Researcher: How does the starting nanobody sit on its target, Mth938 domain-containing protein?

Target: MTSPTVKALSWGIMEIPDVGNGKDFKLWPGGGREWNWGETGTRHRPGIQVSDIEELITKGATVVVLSRGFENKLRVDAGVLDYLADKNVSVHIAATPEAVTMYNSLAGTTLVGGLFHSTC

Starting design: QVQLVESGGSLVQPGGSLRLSCAASGRTFSIFIFGWFRQAPGKEREFVAAIKLSDGSTNYADSAKGRFTLSRDNTKNTVYLQMNSLKPDDTAVYYCAATPLIEFSPDDEDYAYWGQGTQVTVSS

Predicted complex (target, then binder):
């Protein structure tokens, strides 16, 4: 089961073959979808929440990559790190260009999931 | 439970040396960056230096360059800050912190885990 890769990235747009094109995405082994922050009430602060991550874990991710946006405005809520540690899931956090690079490097060989935000 | 425990802080004469340790436990830290921060009384907490546990690469604040050296022991999830040529201005509580960020950051808000600190005092 292979995680989809990000083909192109620019401000406000990510192109992900087999998943779609858009601003924000959840990706997991075998698939992905657009990520709507309203589903969980996510905001830039306190940031990505456990409720945003749970789907990646349910879909089989053993490594997750979390992007903070191009300008690092998106935070990661403190509970996420502990949640992932409890599930024995490795985590990488970076600005979106570096996050995409890391994610794509893992997608061929690991069960990697990711949350991506392509604006600030 | 994740813990970062600093040790090695003490009172030292100007020009002296100290070695601080930070031992991490309670989760896997192999891809984490470990940073040292310090806070003198009445001042903001400031970045000192950071090391990637994975490859040993380092990043130093200007105040630390040439005098302080970071190292790591991956087998113990421990980082060390060797501080030489200490000055009274180095007097502070030194904190160890850890972050899963891929790239170095001098911003204390980017670090998720923190120790309780160890006091370094350089007599004047």
């Amino acid at each position: 089961m292979t995680s989809p890769t990000v083909k192109a990235l620019s401000w406000g747009i990510m192109e992900i073959p087999d998943v779609g094109n858009g601003k924000d995405f959840k990706l997991w082994p075998g698939g992905g979808r657009e990520w709507n922050w309203g589903e969980t009430g996510t905001r830039h602060r306190p940031g990505i929440q456990v409720s945003d991550i749970e789907e990646l874990i349910t879909k089989g991710a053993t490594v997750v990559v979390l992007s903070r946006g191009f300008e690092n405005k998106l935070r990661v809520d403190a509970g996420v790190l502990d949640y992932l540690a409890d599930k024995n899931v490795s985590v990488h956090i970076a600005a979106t260009p570096e996050a995409v690079t890391m994610y794509n490097s893992l997608a061929g060989t690991t069960l990697v999931g990711g949350l991506f935000h392509s604006t600030c | 439970q994740v813990q970062l425990v600093e040790s090695g802080g003490s009172l030292v004469q100007p020009g002296g040396s100290l070695r601080l340790s930070c031992a991490a436990s309670g989760r896997t830290f192999s891809i984490f960056i470990f940073g040292w921060f310090r806070q003198a009384p009445g001042k903001e907490r400031e970045f000192v230096a950071a090391i990637k546990l994975s490859d040993g690469s380092t990043n130093y604040a200007d105040s630390a360059k040439g005098r302080f050296t970071l190292s790591r022991d991956n087998t113990k999830n421990t980082v060390y800050l060797q501080m030489n040529s200490l000055k009274p201005d180095d007097t502070a509580v030194y904190y160890c912190a850890a972050t899963p960020l891929i790239e170095f950051s001098p911003d204390d808000e980017d670090y998720a885990y923190w120790g309780q600190g160890t006091q370094v005092t350089v007599s004047s």

Modeller: The structures, like every shift in binding, come from computation rather than experiment. Numbering runs sequentially along each chain, without an antibody scheme.

The binder's CDR3 loop lays P100, L101 and I102 along the target strand from V91 to A94, while its E109 and D110 form salt bridges with target arginines. Binder A112 and Y113, with R27 from CDR1, meet the target helix bearing L81 and A85.

Researcher: What does I102E+D107I do to the binder?

Modeller: Binder I102 rests against target H92, A94 and M102 and shares a backbone hydrogen bond with I93, while binder D107 only grazes target R75. The mutant comes out behind in the prediction, with no reliable placement. A charge on a largely nonpolar patch is probably costly, though the two mutations cannot be separated.

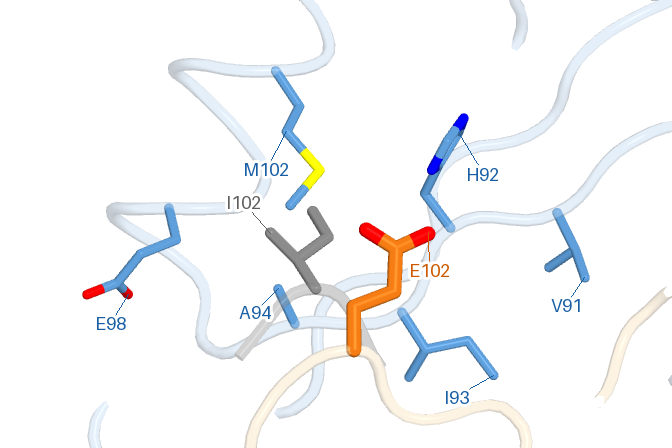
I102E beside target V91, H92, I93, A94, E98 and M102, with the old side chain gray, the new one orange and target residues blue. Dashes in these pictures mark polar contacts in a single prediction; some don't hold up in repeat predictions, and the text doesn't count them.

Researcher: And P100V?

Modeller: The proline touches target L81, V91 and I93. Predicted affinity falls with valine. No dependable pose emerges, but a branched side chain may fit poorly so near the strand.

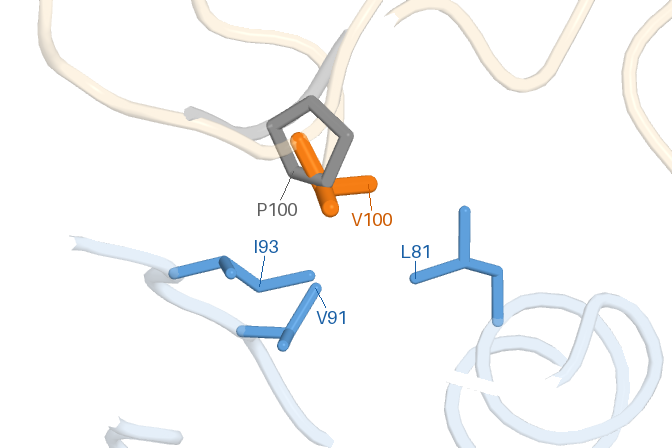
P100V laid onto the earlier pose, with target L81, V91 and I93.

Researcher: What about E103L+Y113Q?

Modeller: Binder E103 lies against the like-charged target E98, and binder Y113 contacts target L81 and hydrogen-bonds to D82. This pair lowers predicted affinity and leaves the pose uncertain. Losing the aromatic ring might outweigh any relief of repulsion, but neither effect is isolated.

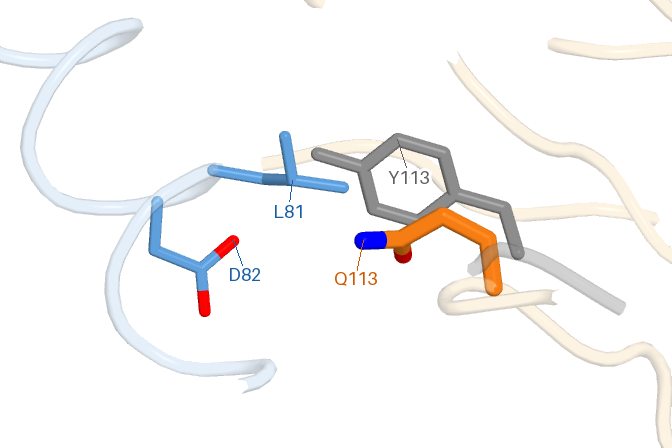
Y113Q with target L81 and D82.

Researcher: How does E109G fare?

Modeller: The glutamate forms salt bridges with target R45 and R75. Glycine comes out behind in the prediction. Its placement is unresolved, but having no side chain to pair with those arginines is a likely cost.

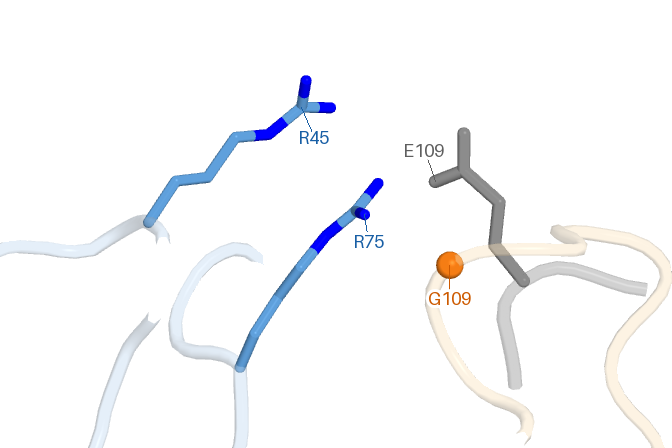
E109G with target R45 and R75.

Researcher: What happens with A112S+Y113E?

Modeller: Both original residues lean on target L81, and the tyrosine also bonds to D82. Predicted affinity falls, and no clear pose results. More polar groups may suit the leucine poorly, or the new acid may repel D82.

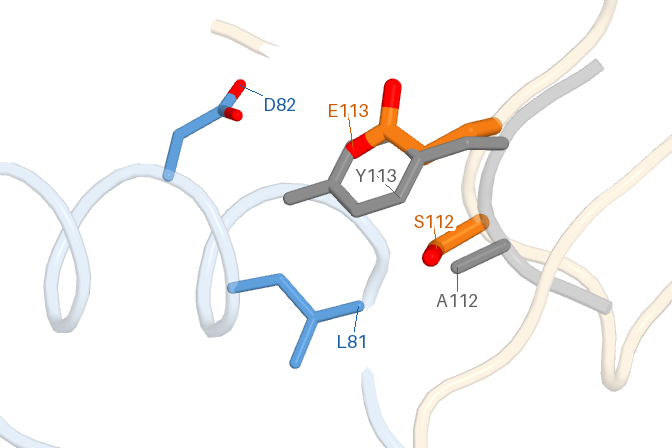
A112S+Y113E with target L81 and D82.

Researcher: And I102M?

Modeller: This isoleucine covers target H92, A94 and M102, with its backbone bonded to I93. Methionine comes out ahead in the prediction and enters the working design. It keeps the backbone bond and touches target I93, A94 and M102, while binder D107 gains a salt bridge to target R75. Its flexibility may let the loop settle differently.

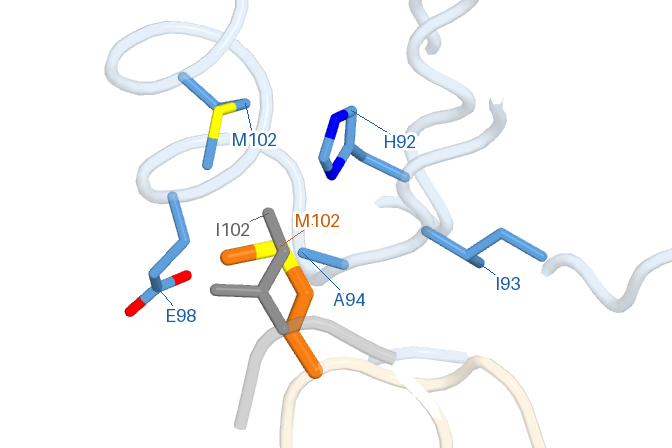
I102M with target H92, I93, A94, E98 and M102.

Researcher: What does L101D do?

Modeller: The leucine lies against target R68 and I93. Predicted affinity falls sharply, with no trustworthy pose. Although aspartate could in principle pair with arginine, this spot seems to need nonpolar contact.

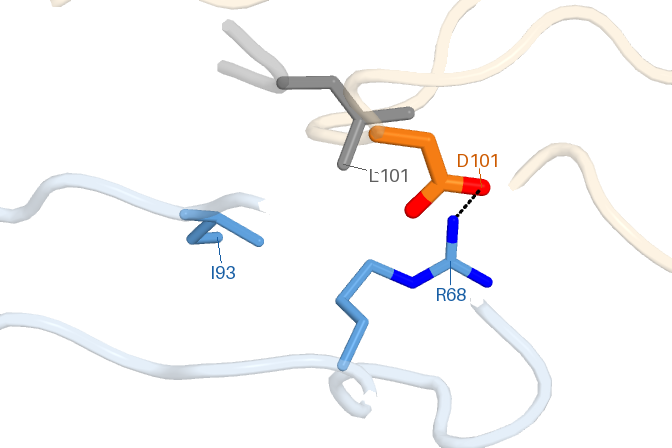
L101D with target R68 and I93.

Researcher: How about P100A?

Modeller: In the working design, the proline touches target L81. Predicted affinity rises, so alanine is kept. It reaches target L81 and I93, while binder R27 gains contact with target A85, and binder F29 with target N88 and V89. Alanine may let the loop seat closer than either rigid proline or bulkier valine allows.

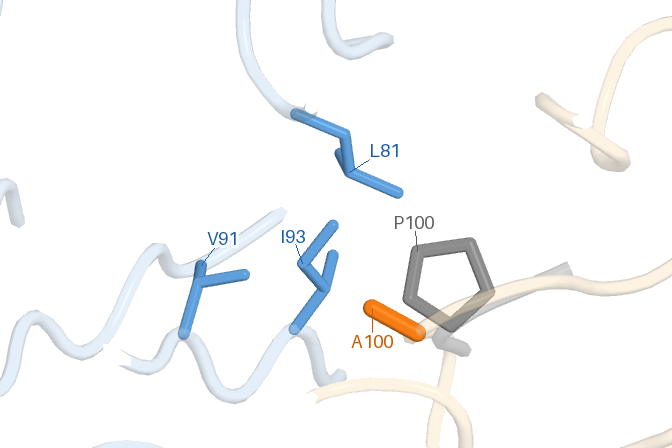
P100A with target L81, V91 and I93.

Researcher: And E103S?

Modeller: The glutamate now hydrogen-bonds to the backbone of target A95, still near the negative E98. The prediction is essentially level, and the working design keeps E103. Serine makes no consistent contact, so losing a bond and relieving a repulsion may roughly cancel.

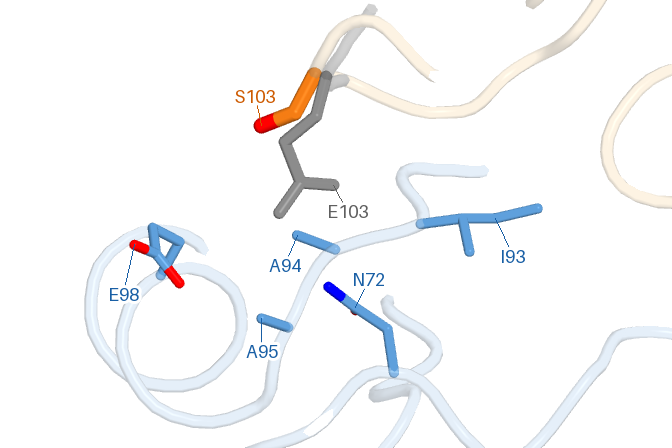
E103S with target N72, I93, A94, A95 and E98.

Researcher: What about M102F in the binder?

Modeller: That methionine sits against target H92, A94 and M102, with the backbone bond to I93. Phenylalanine comes out far behind in the prediction and cannot be placed reliably. Its rigid ring is perhaps too bulky for a site that accommodates isoleucine and methionine.

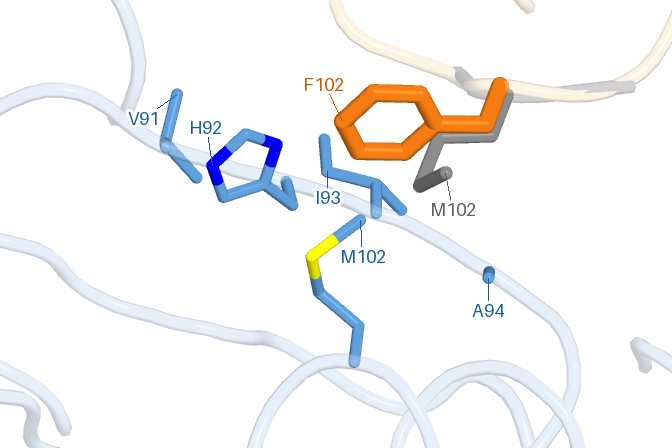
Binder M102F laid onto the earlier pose, with target V91, H92, I93, A94 and M102.

Researcher: How does R27K+M102I fare?

Modeller: Binder R27 touches target A85 and hydrogen-bonds to N88 and the backbones of A85 and D86. Binder M102 has the contacts just described. Together the mutations raise predicted affinity, and both are carried forward.

Lysine keeps the A85 and N88 contacts without the D86 bond, and isoleucine keeps methionine's partners. Binder F32 gains contact with target H92, while binder A100 and E109 gain backbone hydrogen bonds to target I93 and R75, respectively. The interface may be settling more snugly, but neither mutation can take sole credit.

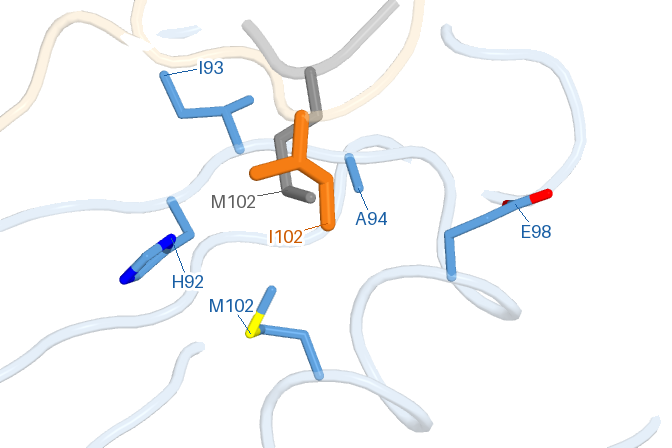
Binder M102I with target H92, I93, A94, E98 and M102.

Researcher: What does E109Q do?

Modeller: The glutamate has salt bridges to target R45 and R75, plus that backbone bond to R75. Predicted affinity falls steeply. Glutamine still hydrogen-bonds to both arginines, and binder A100 gains contact with target L81. Since glutamine is similar in shape but neutral, the charge itself appears to matter.

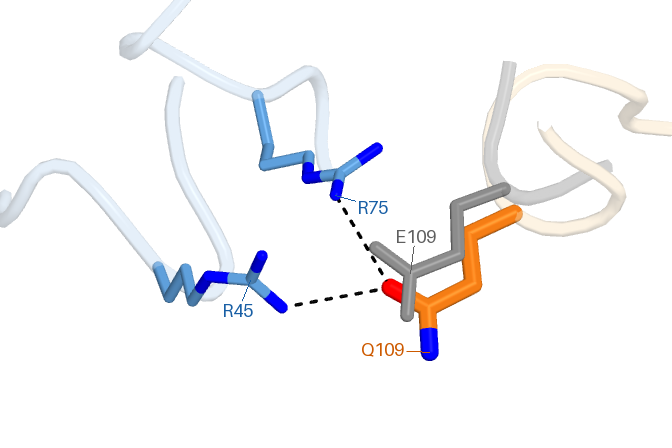
E109Q with target R45 and R75.

Researcher: And K27W?

Modeller: The lysine rests on target A85, bonding to its backbone and to N88. This mutant lands far behind in the prediction, with no settled pose. Tryptophan probably cannot reproduce the polar contacts that a slender, positive side chain makes at the helix end.

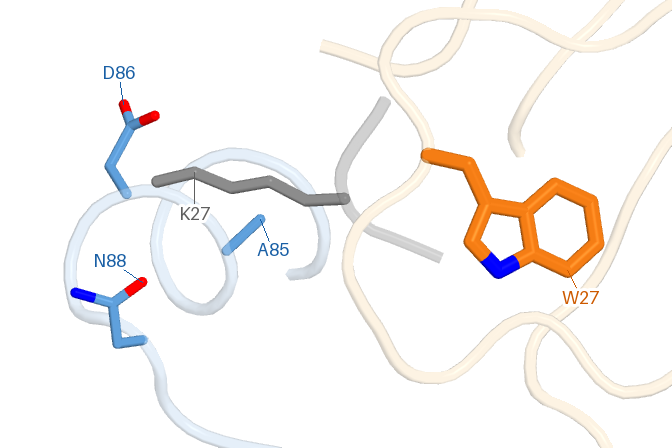
K27W with target A85, D86 and N88.

Researcher: What happens with L101V?

Modeller: The leucine still contacts target R68 and I93. Valine comes out ahead in the prediction and joins the working design. It touches the same residues, while binder Q1 loses contact with target D82, binder Y113 leaves target L81, and binder E109 loses its salt bridge to target R75. These contacts do not explain the gain.

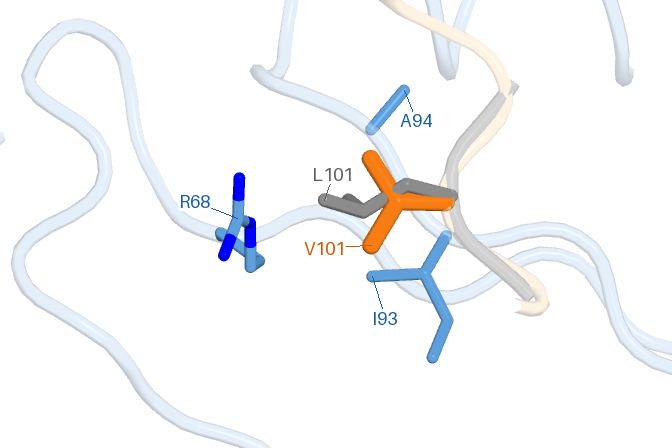
L101V with target R68, I93 and A94.

Researcher: How about E109W?

Modeller: The glutamate now has a salt bridge to target R45 and a backbone bond to R75. With tryptophan, predicted affinity falls. The ring lies against R75, and binder D110 loses its bridge to that arginine. Binder Q1 and Y113 regain their contacts, apparently too little to replace the charge pairs.

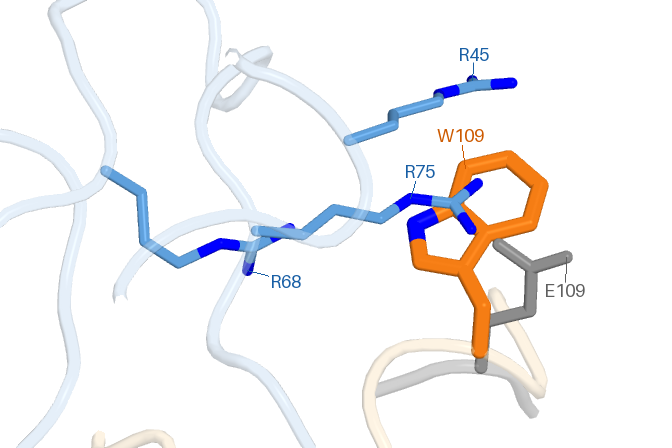
E109W with target R45, R68 and R75.

Researcher: And E103M+E109Y?

Modeller: Binder E103 touches target A94 and the like-charged E98 and bonds to the A95 backbone, while binder E109 holds target R45 and R75. The pair comes out behind in the prediction.

Methionine touches only E98, and tyrosine only R75. Binder Y113 regains target L81, but binder A100 loses target V91 and binder D110 loses its R75 bridge. Lost charge pairing would fit the other mutants at 109, though methionine may contribute.

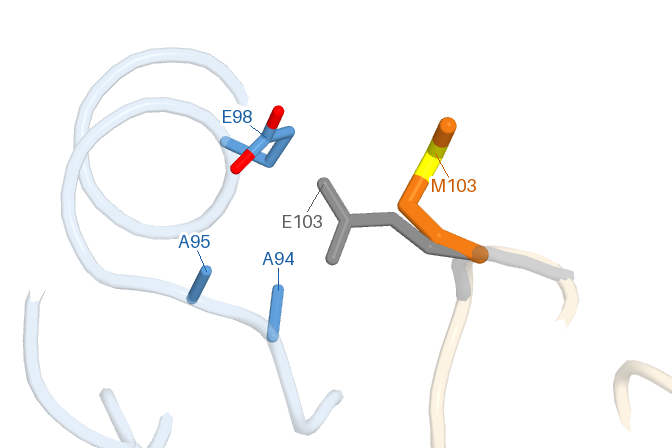
E103M with target A94, A95 and E98.

Researcher: What does K27N do?

Modeller: The lysine lies on target A85 and bonds to its backbone and to N88. Predicted affinity falls. Asparagine retains only the A85 backbone bond, and binder A100 loses contact with target V91. The shorter, neutral side chain probably cannot span both of lysine's partners.

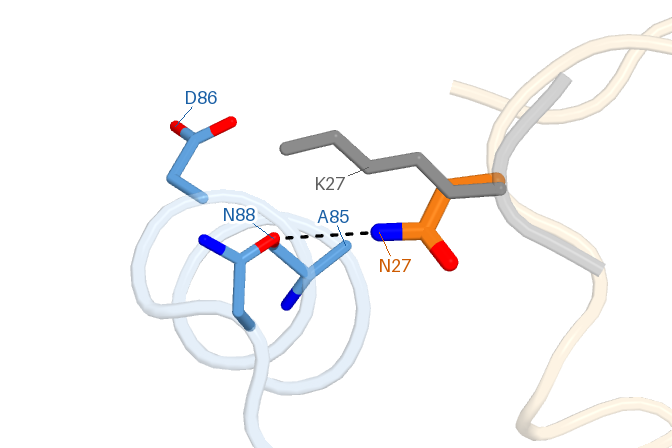
K27N with target A85, D86 and N88.

Researcher: Which design is best overall?

Modeller: The working design carrying R27K+P100A+L101V, with position 102 back at its original isoleucine. It comes out far ahead of the start in the prediction, and its interface is modelled with confidence.

Final design: QVQLVESGGSLVQPGGSLRLSCAASGKTFSIFIFGWFRQAPGKEREFVAAIKLSDGSTNYADSAKGRFTLSRDNTKNTVYLQMNSLKPDDTAVYYCAATAVIEFSPDDEDYAYWGQGTQVTVSS

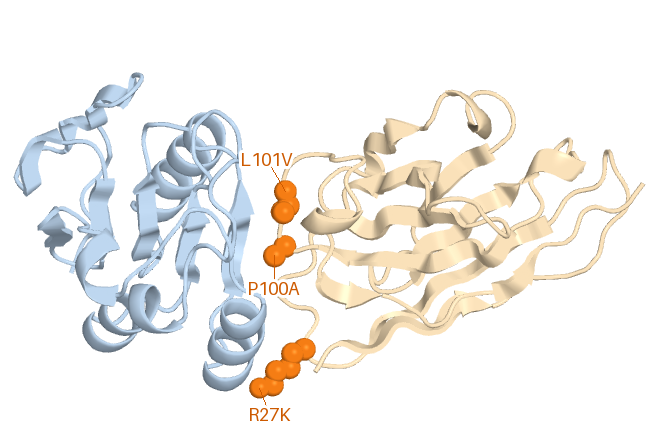
The whole final complex, with the target pale blue, the binder pale orange and the side chains that differ from the start as orange spheres.

Researcher: So what does this target want from a binder?

Modeller: The predictions favor a CDR3 that lies along the target's V91 to A94 strand and pairs its backbone with I93. On the binder, that means small alanine at 100, compact nonpolar valine at 101, and isoleucine or methionine at 102. They disfavor valine at 100, aspartate at 101 and phenylalanine at 102, and possibly an acid at 102 too.

They also favor negative charge facing target R45, R68 and R75, supplied by binder E109 and D110. Every mutant that replaces E109 loses predicted affinity, even when hydrogen bonds survive, whereas the case for D110 rests on its contacts alone. Binder position 103 looks more forgiving, at least toward serine.

In CDR1, binder F29, S30 and F32 extend the modelled interface along the same strand and the loop before it. At binder position 27, the predictions favor a long, positive side chain such as lysine, reaching target A85 and N88, over short asparagine or bulky tryptophan.